The target was a flavin reductase family protein from Actinomycetes, possibly a single domain of it, and the binder was a 112-residue nanobody.

Target sequence: MTEYPCADRDNGEFRHASGLLATGVSVVSTAGPAGSGGQTVSAMSVASYDPAMLLVCVNRRSPINDLVRANGTFCVNALAAHHSPVADSFAGRPRPGYAAWDFSCGEWDTSGARSPRLLDAVAVFDCVVAQIVPAGSHFVYLGAVSSTRHRTNPPLAYTGHRYHRLAVLTERASA

Starting nanobody: EVQLVESGGGLVQAGGSLRLSCVASGIDNGENKYAWYRQPPGNERDWVATITPIVTFYADSVKGRFTVSRDNAKNTLYLQMNSLEPEDTATYYCWDQLNEIWGQGTLVTVSS

Computed backbone of the complex, before any changes:
Amino acid sequence: MTEYPCADRDNGEFRHASGLLATGVSVVSTAGPAGSGGQTVSAMSVASYDPAMLLVCVNRRSPINDLVRANGTFCVNALAAHHSPVADSFAGRPRPGYAAWDFSCGEWDTSGARSPRLLDAVAVFDCVVAQIVPAGSHFVYLGAVSSTRHRTNPPLAYTGHRYHRLAVLTERASA
Amino acid sequence: EVQLVESGGGLVQAGGSLRLSCVASGIDNGENKYAWYRQPPGNERDWVATITPIVTFYADSVKGRFTVSRDNAKNTLYLQMNSLEPEDTATYYCWDQLNEIWGQGTLVTVSS
């Protein structure tokens, strides 16, 4: 791979250090006549507030890439702390009693040809694909957000290759 | 009462070209998403191309040979098919994502 010759090749140091970053966890979902699917991602960010846009990074080997191209739309489902089984299912690591890449884990609205929406997600962003940019091992999806929903649920966090819940930092009172 | 009507199919020799049209009868202010699919004889419906207000995407099998476009003033979606091969023989359908409807299809036969 010579597209970015100045960049390091995949090595243990970069992979380890990048795993220390704290992120949220989301499932990218899509549906249409080409099929439906979902993929857990940790690389998600708001890209713009006006217009509303976000990005996600999806491994190039994910079967969701061809589906998103065919469907032209995707949904980003920001997971709550109790959704770690959903995260595992769409990362190919289903827990006992669940299937991999299957919308039966979690409470999903899968009606019609619309992208599946996780009903109790922290946030749900319906997106129209604005751009898909190859970036080495991943594609970067830039999405124009057409609809947003949210719930007051504690978010799921990911760092050190482990799921976490968040705790509010509190200042210590003087004695 | 949204309807899609495909036209422009027919018999063509390998290497030839055809232009398919899909006329939408409903209201579309250029914000809708459309796709072309095709169903080869005896096979499942395959994705061909997608057009949204922002992007176009193509299946690898047609990339570089087919071009999807739209004329919002006429509510018409087009599929320009060049360098046709016998493997392109299929019934071609347009899909309206907003209304979740298919057209009736138009048959394309590519002879060797």
């Amino acid at each position: 791979m010579t597209e970015y010759p100045c960049a390091d090749r995949d090595n243990g140091e970069f992979r380890h250090a990048s795993g220390l970053l704290a992120t949220g966890v989301s499932v990218v979902s899509t549906a249409g006549p080409a099929g439906s699917g979902g993929q857990t991602v940790s690389a998600m960010s708001v890209a713009s507030y006006d217009p509303a846009m976000l990005l996600v990074c999806v491994n190039r080997r994910s079967p969701i890439n061809d589906l998103v191209r065919a469907n032209g739309t995707f949904c980003v489902n920001a997971l709550a702390a109790h959704h770690s089984p959903v995260a595992d299912s769409f990362a190919g690591r289903p827990r006992p009693g669940y299937a991999a890449w299957d919308f039966s884990c979690g409470e999903w609205d899968t009606s019609g040809a619309r992208s599946p929406r996780l009903l109790d997600a922290v946030a749900v962003f319906d997106c129209v694909v604005a751009q898909i940019v190859p970036a080495g091992s991943h594609f970067v999806y830039l999405g124009a957000v057409s609809s947003t929903r949210h719930r007051t649920n504690p978010p799921l966090a990911y760092t050190g290759h482990r799921y976490h819940r968040l705790a509010v930092l509190t200042e210590r009172a003087s004695a | 009462e949204v309807q899609l009507v495909e036209s422009g199919g027919g018999l063509v020799q390998a290497g030839g070209s055809l232009r398919l049209s899909c006329v939408a009868s409903g209201i579309d202010n250029g914000e809708n998403k459309y796709a072309w699919y095709r169903q080869p004889p005896g096979n499942e419906r395959d994705w061909v191309a997608t057009i949204t207000p922002i992007v176009t995407f193509y299946a690898d099998s047609v990339k570089g040979r087919f071009t999807v476009s739209r004329d919002n003033a006429k509510n018409t979606l087009y599929l320009q098919m060049n360098s046709l091969e016998p493997e392109d023989t299929a019934t071609y359908y347009c899909w309206d994502q907003l209304n979740e409807i298919w057209g009736q299809g138009t048959l394309v036969t590519v002879s060797s």

The site combined a helical stretch (Arg69 to Asn71), a largely hydrophobic strand surface (Thr73, Val128 to Ala130, Ile132), and loops around Pro33 and Ala113. The nanobody set CDR2 against the helix and strands, CDR1 against the strands, and CDR3 against Thr73 and the loops, with framework aromatics alongside. Residues are numbered sequentially along each chain, not by an antibody scheme. Nothing was measured: all structures and effects on binding were computed.

## Round 1: F57I

Binding to the target under F57I was predicted to be greatly impaired. Phe57 in CDR2 had rested against target Arg69, Val129 and Ile132, and with isoleucine the binder could not be placed reliably. A smaller, branched side chain probably could not span these residues as the flat ring had. The starting design remained the current lead.

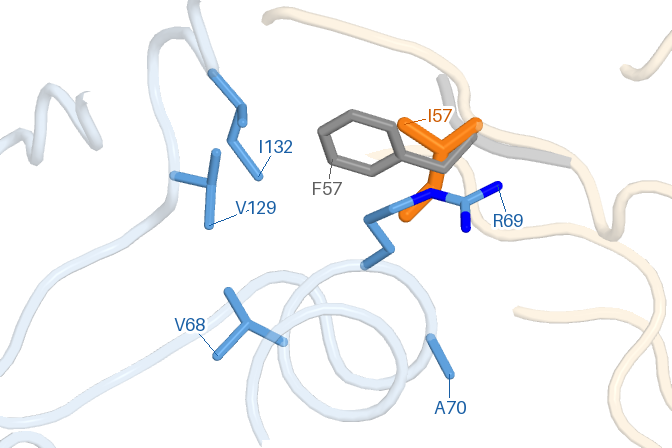
F57I laid onto the earlier pose near target Arg69, Val129 and Ile132, with the old side chain gray, the new one orange and target residues blue. Here and below, any dashes link polar atoms that lie close in one sampled model; the description keeps to bonds found in a majority of the models.

## Round 2: Y58D+A59L

Carrying Y58D+A59L, the nanobody was predicted to bind far more weakly than the current lead. In CDR2, Tyr58 had hydrogen-bonded through its backbone to target Arg69, which binder Ala59 only grazed. No dependable complex emerged. Aspartate retains the same backbone groups, so the old contacts did not readily explain the loss.

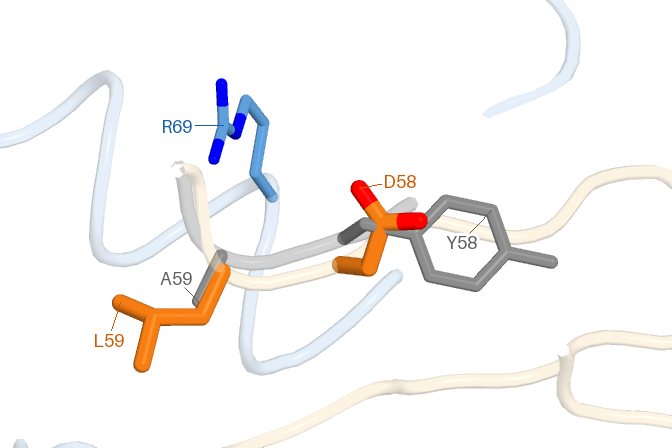
Y58D+A59L beside target Arg69.

## Round 3: T50E+Y58W

T50E+Y58W sharply impaired predicted binding. Thr50 in CDR2 had sat against target Ala70 and hydrogen-bonded to its backbone, while binder Tyr58 made its backbone bond to target Arg69. The variant had no clear binding orientation. A longer, charged glutamate may have fitted poorly against the helix, although the bulky tryptophan could also have contributed.

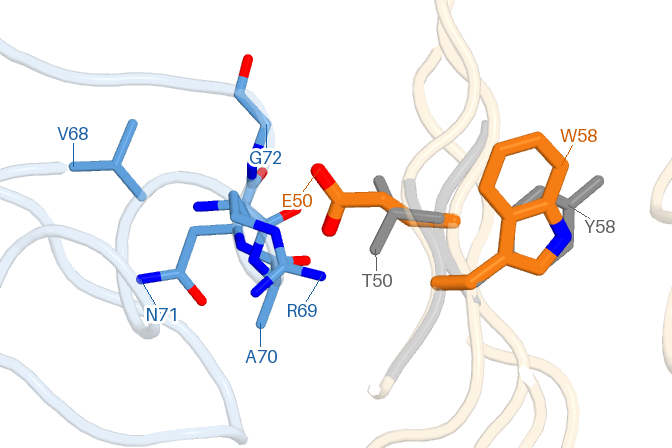
T50E+Y58W laid onto the earlier pose, with target Val68 through Gly72.

## Round 4: F57Y+A59V

Modelled binding under F57Y+A59V was much poorer, with no trustworthy placement of the binder. Tyrosine added a hydroxyl to the ring lying against target Arg69, Val129 and Ile132, and valine enlarged a peripheral CDR2 residue. Burying an unpartnered hydroxyl could have been costly, but the two mutations were not separated.

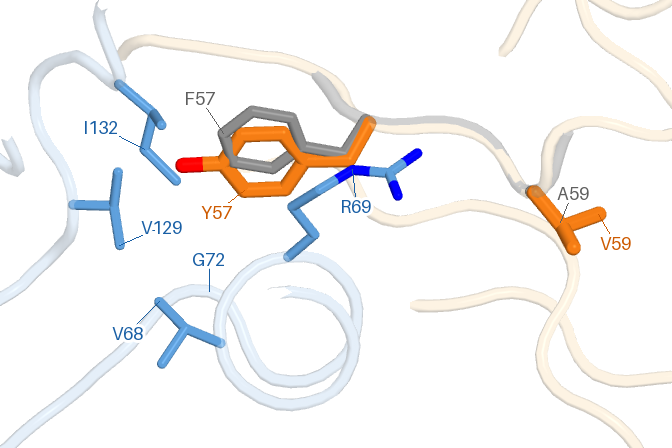
F57Y+A59V superimposed on the earlier pose near target Arg69, Val129 and Ile132.

## Round 5: T50N+F57Q

With T50N+F57Q, the nanobody was expected to be a far weaker binder than the current lead. Polar amides replaced both the threonine bonded to target Ala70 and the ring covering target Val129 and Ile132, and the complex became uncertain. Losing nonpolar surface at these two CDR2 positions was a plausible cause.

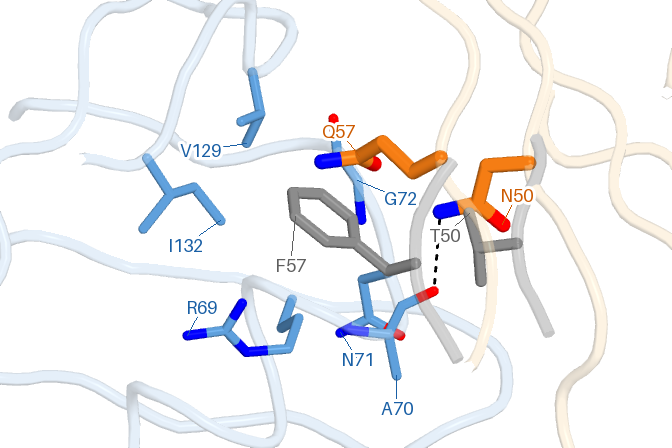
T50N+F57Q with target Arg69, Ala70, Val129 and Ile132.

## Round 6: K33M+T50V

K33M+T50V was predicted to impair binding severely. Lys33 in CDR1 had leaned on target Thr73 and Val128, and no reliable structure showed whether methionine did likewise. Valine matches the shape of binder Thr50 but lacks its hydroxyl, so losing the hydrogen bond to target Ala70 was one possible explanation.

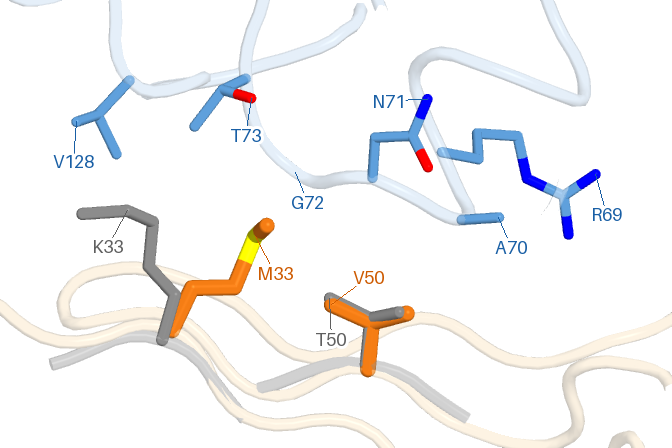
K33M+T50V laid onto the earlier pose near target Ala70, Thr73 and Val128.

## Round 7: V55I

Predicted binding under V55I was preserved. Val55 in CDR2 had packed against target Val129 and Ala130, whereas isoleucine only brushed these and Gln131. Meanwhile, binder Ile54 gained contact with target Val128. The small shifts may have cancelled out, and the mutation was not carried forward.

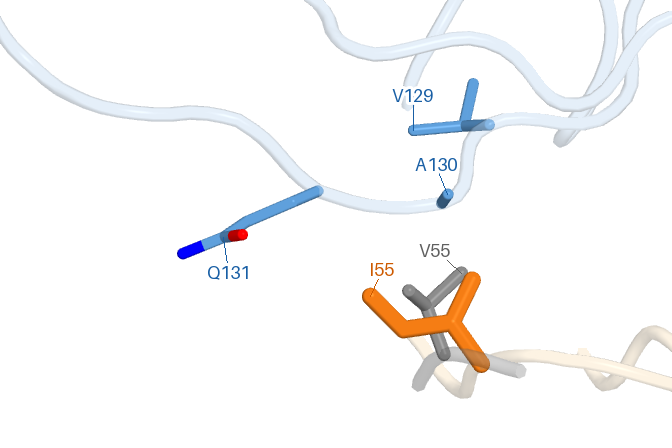
V55I beside target Val129, Ala130 and Gln131.

## Round 8: A59E

Carrying A59E, the nanobody was predicted to bind about as well as the current lead. Ala59 had only skimmed target Arg69, and glutamate formed no lasting contact despite its complementary charge. This CDR2 position appeared to lie outside the core of the interface. The starting design stayed in the lead.

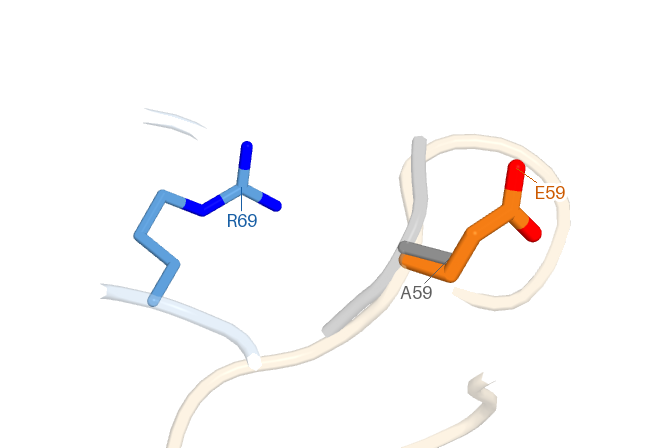
A59E near target Arg69.

## Round 9: I54M

I54M improved predicted binding. Ile54 in CDR2 had packed only against target Ala130, while methionine also reached Val128 and Ala144. Its longer, flexible side chain probably covered more of this hydrophobic strand surface. Elsewhere, binder Thr52 gained packing against target Gly72, and binder Gln97 lost its hydrogen bond to target Thr73. The I54M variant became the current lead.

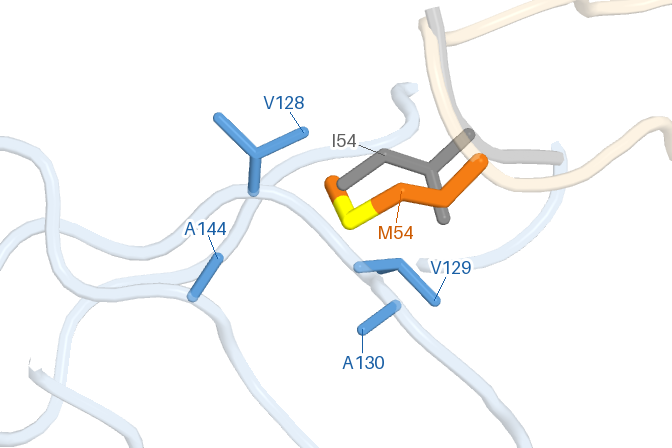
I54M with target Val128, Val129, Ala130 and Ala144.

## Round 10: F57T+E100D

Binding under F57T+E100D was computed to be far weaker than for the current lead, and no convincing complex formed. Threonine removed the ring from binder position 57. Aspartate shortened Glu100 in CDR3, which had lain against target Gly112 and Ala113 and bonded to the latter's backbone. Given round 1, ring loss was the likelier cause, though it was not isolated here.

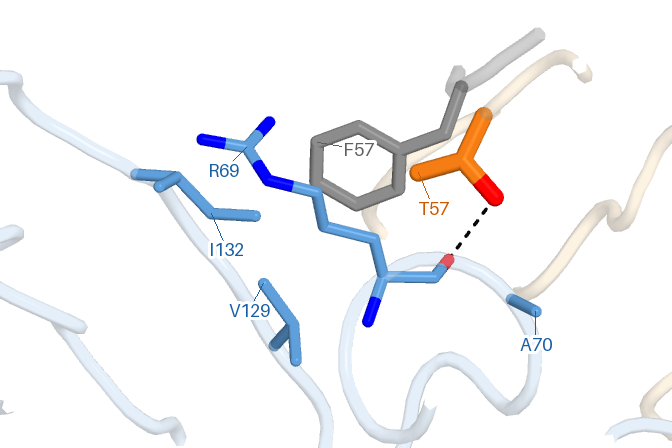
F57T with target Arg69, Ala70, Val129 and Ile132.

## Round 11: T50P+F57Y

Bearing T50P+F57Y, the nanobody was a much weaker predicted binder than the current lead, with its position on the target unresolved. Proline removed the threonine hydroxyl near target Ala70 and may have distorted the binder's backbone. Tyrosine again brought a polar group toward target Val129 and Ile132. Either could have been responsible.

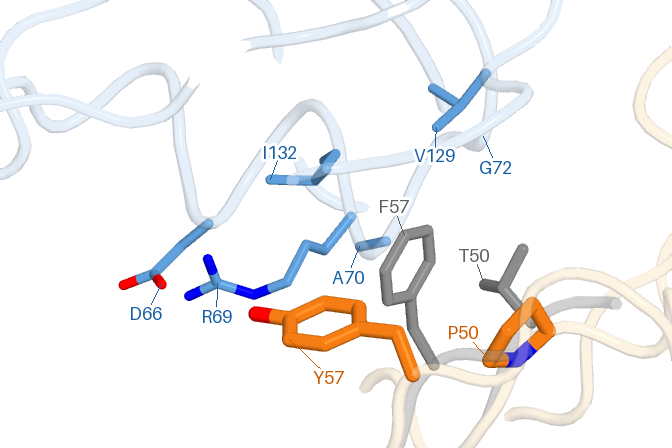
T50P+F57Y superimposed on the earlier pose near target Arg69, Ala70, Val129 and Ile132.

## Round 12: F57N

F57N greatly impaired modelled binding and left no credible bound arrangement. Small, polar asparagine was presumably unable to replace the ring's broad contact with target Arg69, Val129 and Ile132. Together with F57I, this single mutation suggested that the spot called for size and flatness as well as hydrophobicity.

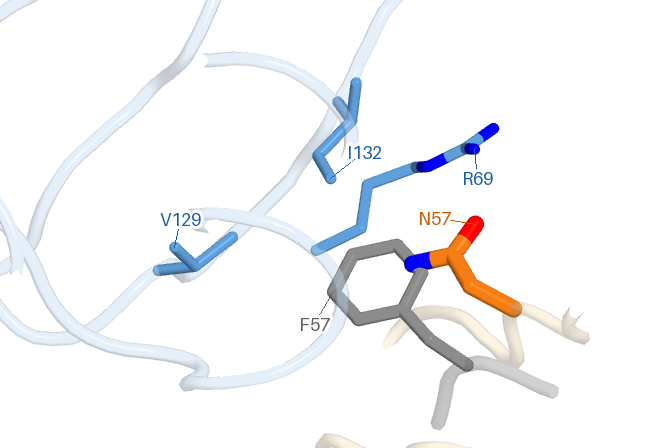
F57N facing target Arg69, Val129 and Ile132.

## Round 13: M54Y+F57N

Binding under M54Y+F57N was predicted to be severely impaired. Binder Met54 had covered target Val128, Ala130 and Ala144, but the new complex was too uncertain to assign contacts to the tyrosine. Because F57N alone had already caused a large loss, this round said little about M54Y.

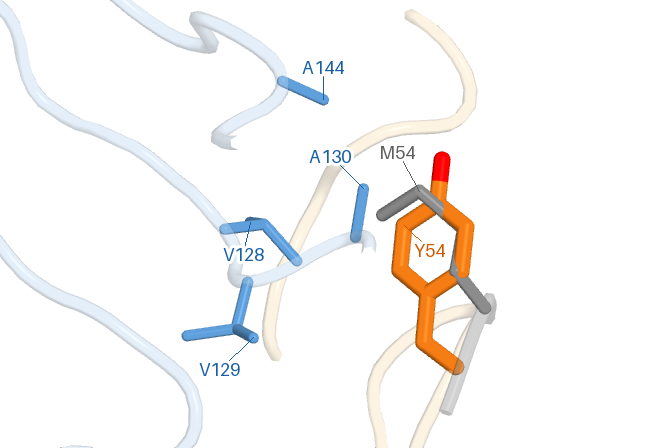
M54Y near target Val128, Ala130 and Ala144.

## Round 14: T50W+F57N

Carrying T50W+F57N, the nanobody was expected to bind far less well than the current lead, and it found no well-defined seat. Tryptophan may have crowded target Ala70, where the small threonine had fitted, but F57N was enough to account for the result.

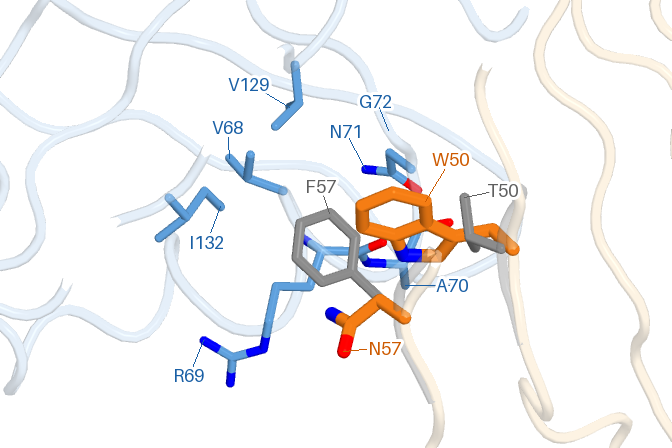
T50W+F57N laid onto the earlier pose near target Arg69, Ala70, Val129 and Ile132.

## Round 15: T50L+Q97N

T50L+Q97N weakened computed binding by a wide margin, leaving the binder's placement in doubt. Leucine offered no hydroxyl to the backbone of target Ala70. Asparagine shortened Gln97 in CDR3, which in the current lead hydrogen-bonded to the backbone of target Ala113. Either polar anchor, or both, may have been lost.

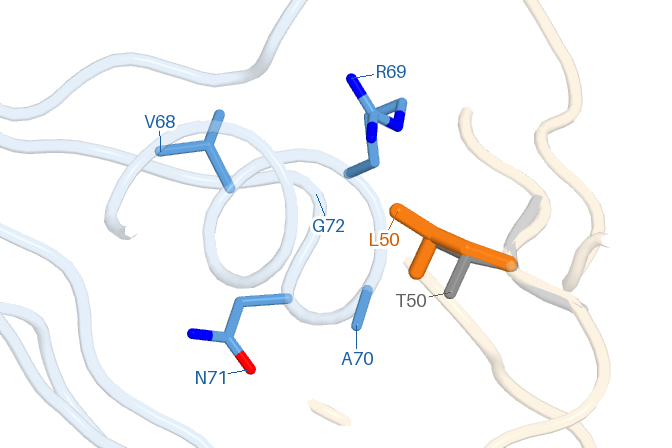
T50L superimposed on the earlier pose, with target Val68 through Gly72.

## Round 16: L98N+E100Y

Predicted binding under L98N+E100Y was improved. In CDR3, neither leucine nor asparagine at position 98 made a persistent target contact. Tyr100 gave up the glutamate's contact with target Gly112 and its bond to the Ala113 backbone, lying instead against Ala113 and Arg114. Binder Gln97 also gained packing against target Thr73.

An aromatic ring can lie favorably along an arginine side chain, which made E100Y the more direct explanation, but an indirect effect of L98N could not be excluded. Both mutations joined I54M in the current lead.

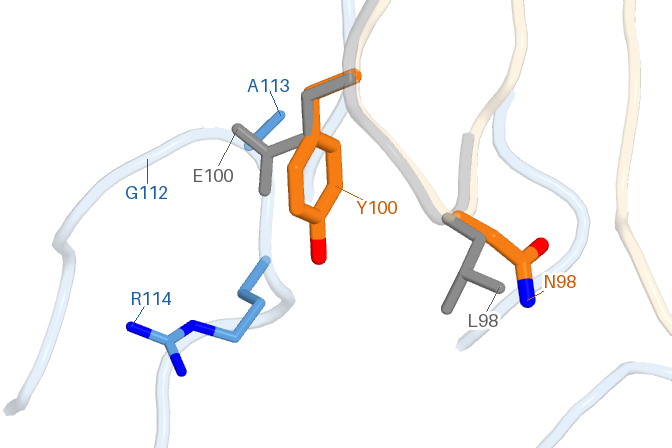
L98N+E100Y with target Gly112, Ala113 and Arg114.

## Round 17: K33V+M54Y

With K33V+M54Y, the nanobody was predicted to be a stronger binder than the current lead. Val33 in CDR1 kept the lysine's contacts with target Thr73 and Val128 and added Gly72. Tyr54 in CDR2 covered target Val128, Ala130 and Ala144, as methionine had. Binder Gln97 regained its hydrogen bond to target Thr73 while losing its packing there and its bond to the Ala113 backbone. Binder Tyr100 gained a hydrogen bond to target Arg114.

A compact, uncharged valine and a broad ring both plausibly suited this mostly nonpolar surface, but neither could be credited separately. Both were kept.

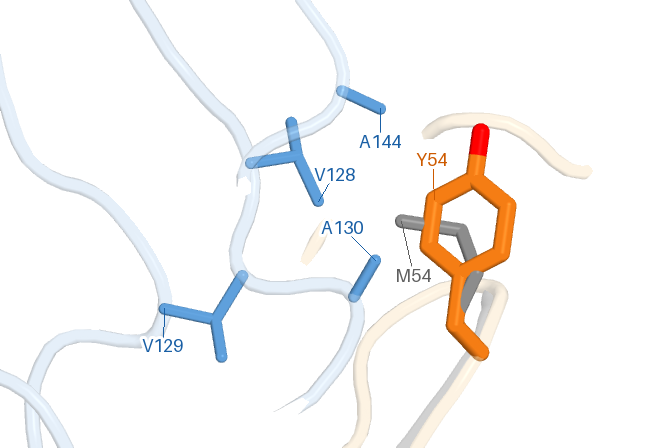
M54Y with target Val128, Val129, Ala130 and Ala144.

## The resulting design

The best design came from round 17 and carried K33V+I54Y+L98N+E100Y relative to the start. It was predicted to bind far better than the starting nanobody, and its interface was modelled with confidence.

Final sequence: EVQLVESGGGLVQAGGSLRLSCVASGIDNGENVYAWYRQPPGNERDWVATITPYVTFYADSVKGRFTVSRDNAKNTLYLQMNSLEPEDTATYYCWDQNNYIWGQGTLVTVSS

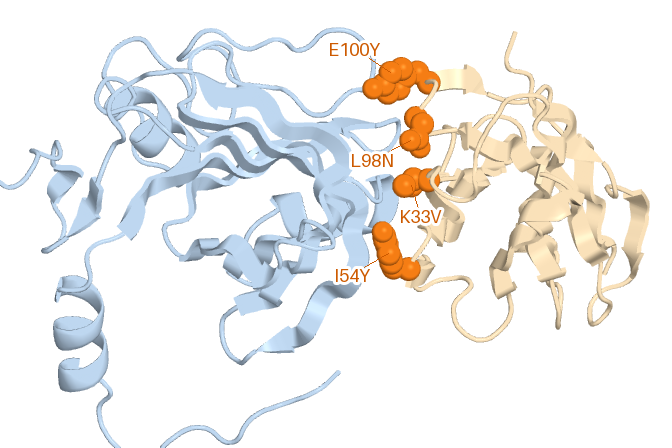
The whole final complex, with the target pale blue, the binder pale orange and side chains that differ from the start as orange spheres.

## What this target wanted

The predictions favored keeping phenylalanine at binder position 57, against target Arg69, Val129 and Ile132. They also favored keeping the small, hydrogen-bonding Thr50 at target Ala70, although that evidence was less direct because position 50 was never mutated alone.

On the target's hydrophobic strands, they favored a side chain at binder position 54 large enough to reach across Val128, Ala130 and Ala144, such as methionine or tyrosine. The best design combined tyrosine there with a compact, nonpolar Val33 and an aromatic Tyr100 that both packed against and bonded to target Arg114. All of these arrived in paired mutations, and only methionine's benefit was isolated.

Unchanged binder residues completed the modelled interface. Tyr37, Trp95 and Trp102 surrounded target Pro33, Trp47 lay against the helix, Thr52 and Val55 met the strands, and Gln97 hydrogen-bonded to target Thr73 and the Ala31 backbone.

The predictions argued most clearly against smaller aliphatic or polar replacements for binder Phe57. Every pair that altered Thr50, Phe57 or Tyr58 also fared badly, even with a change as modest as F57Y. Neither a slightly larger residue at position 55 nor a negative charge at position 59 brought a predicted gain.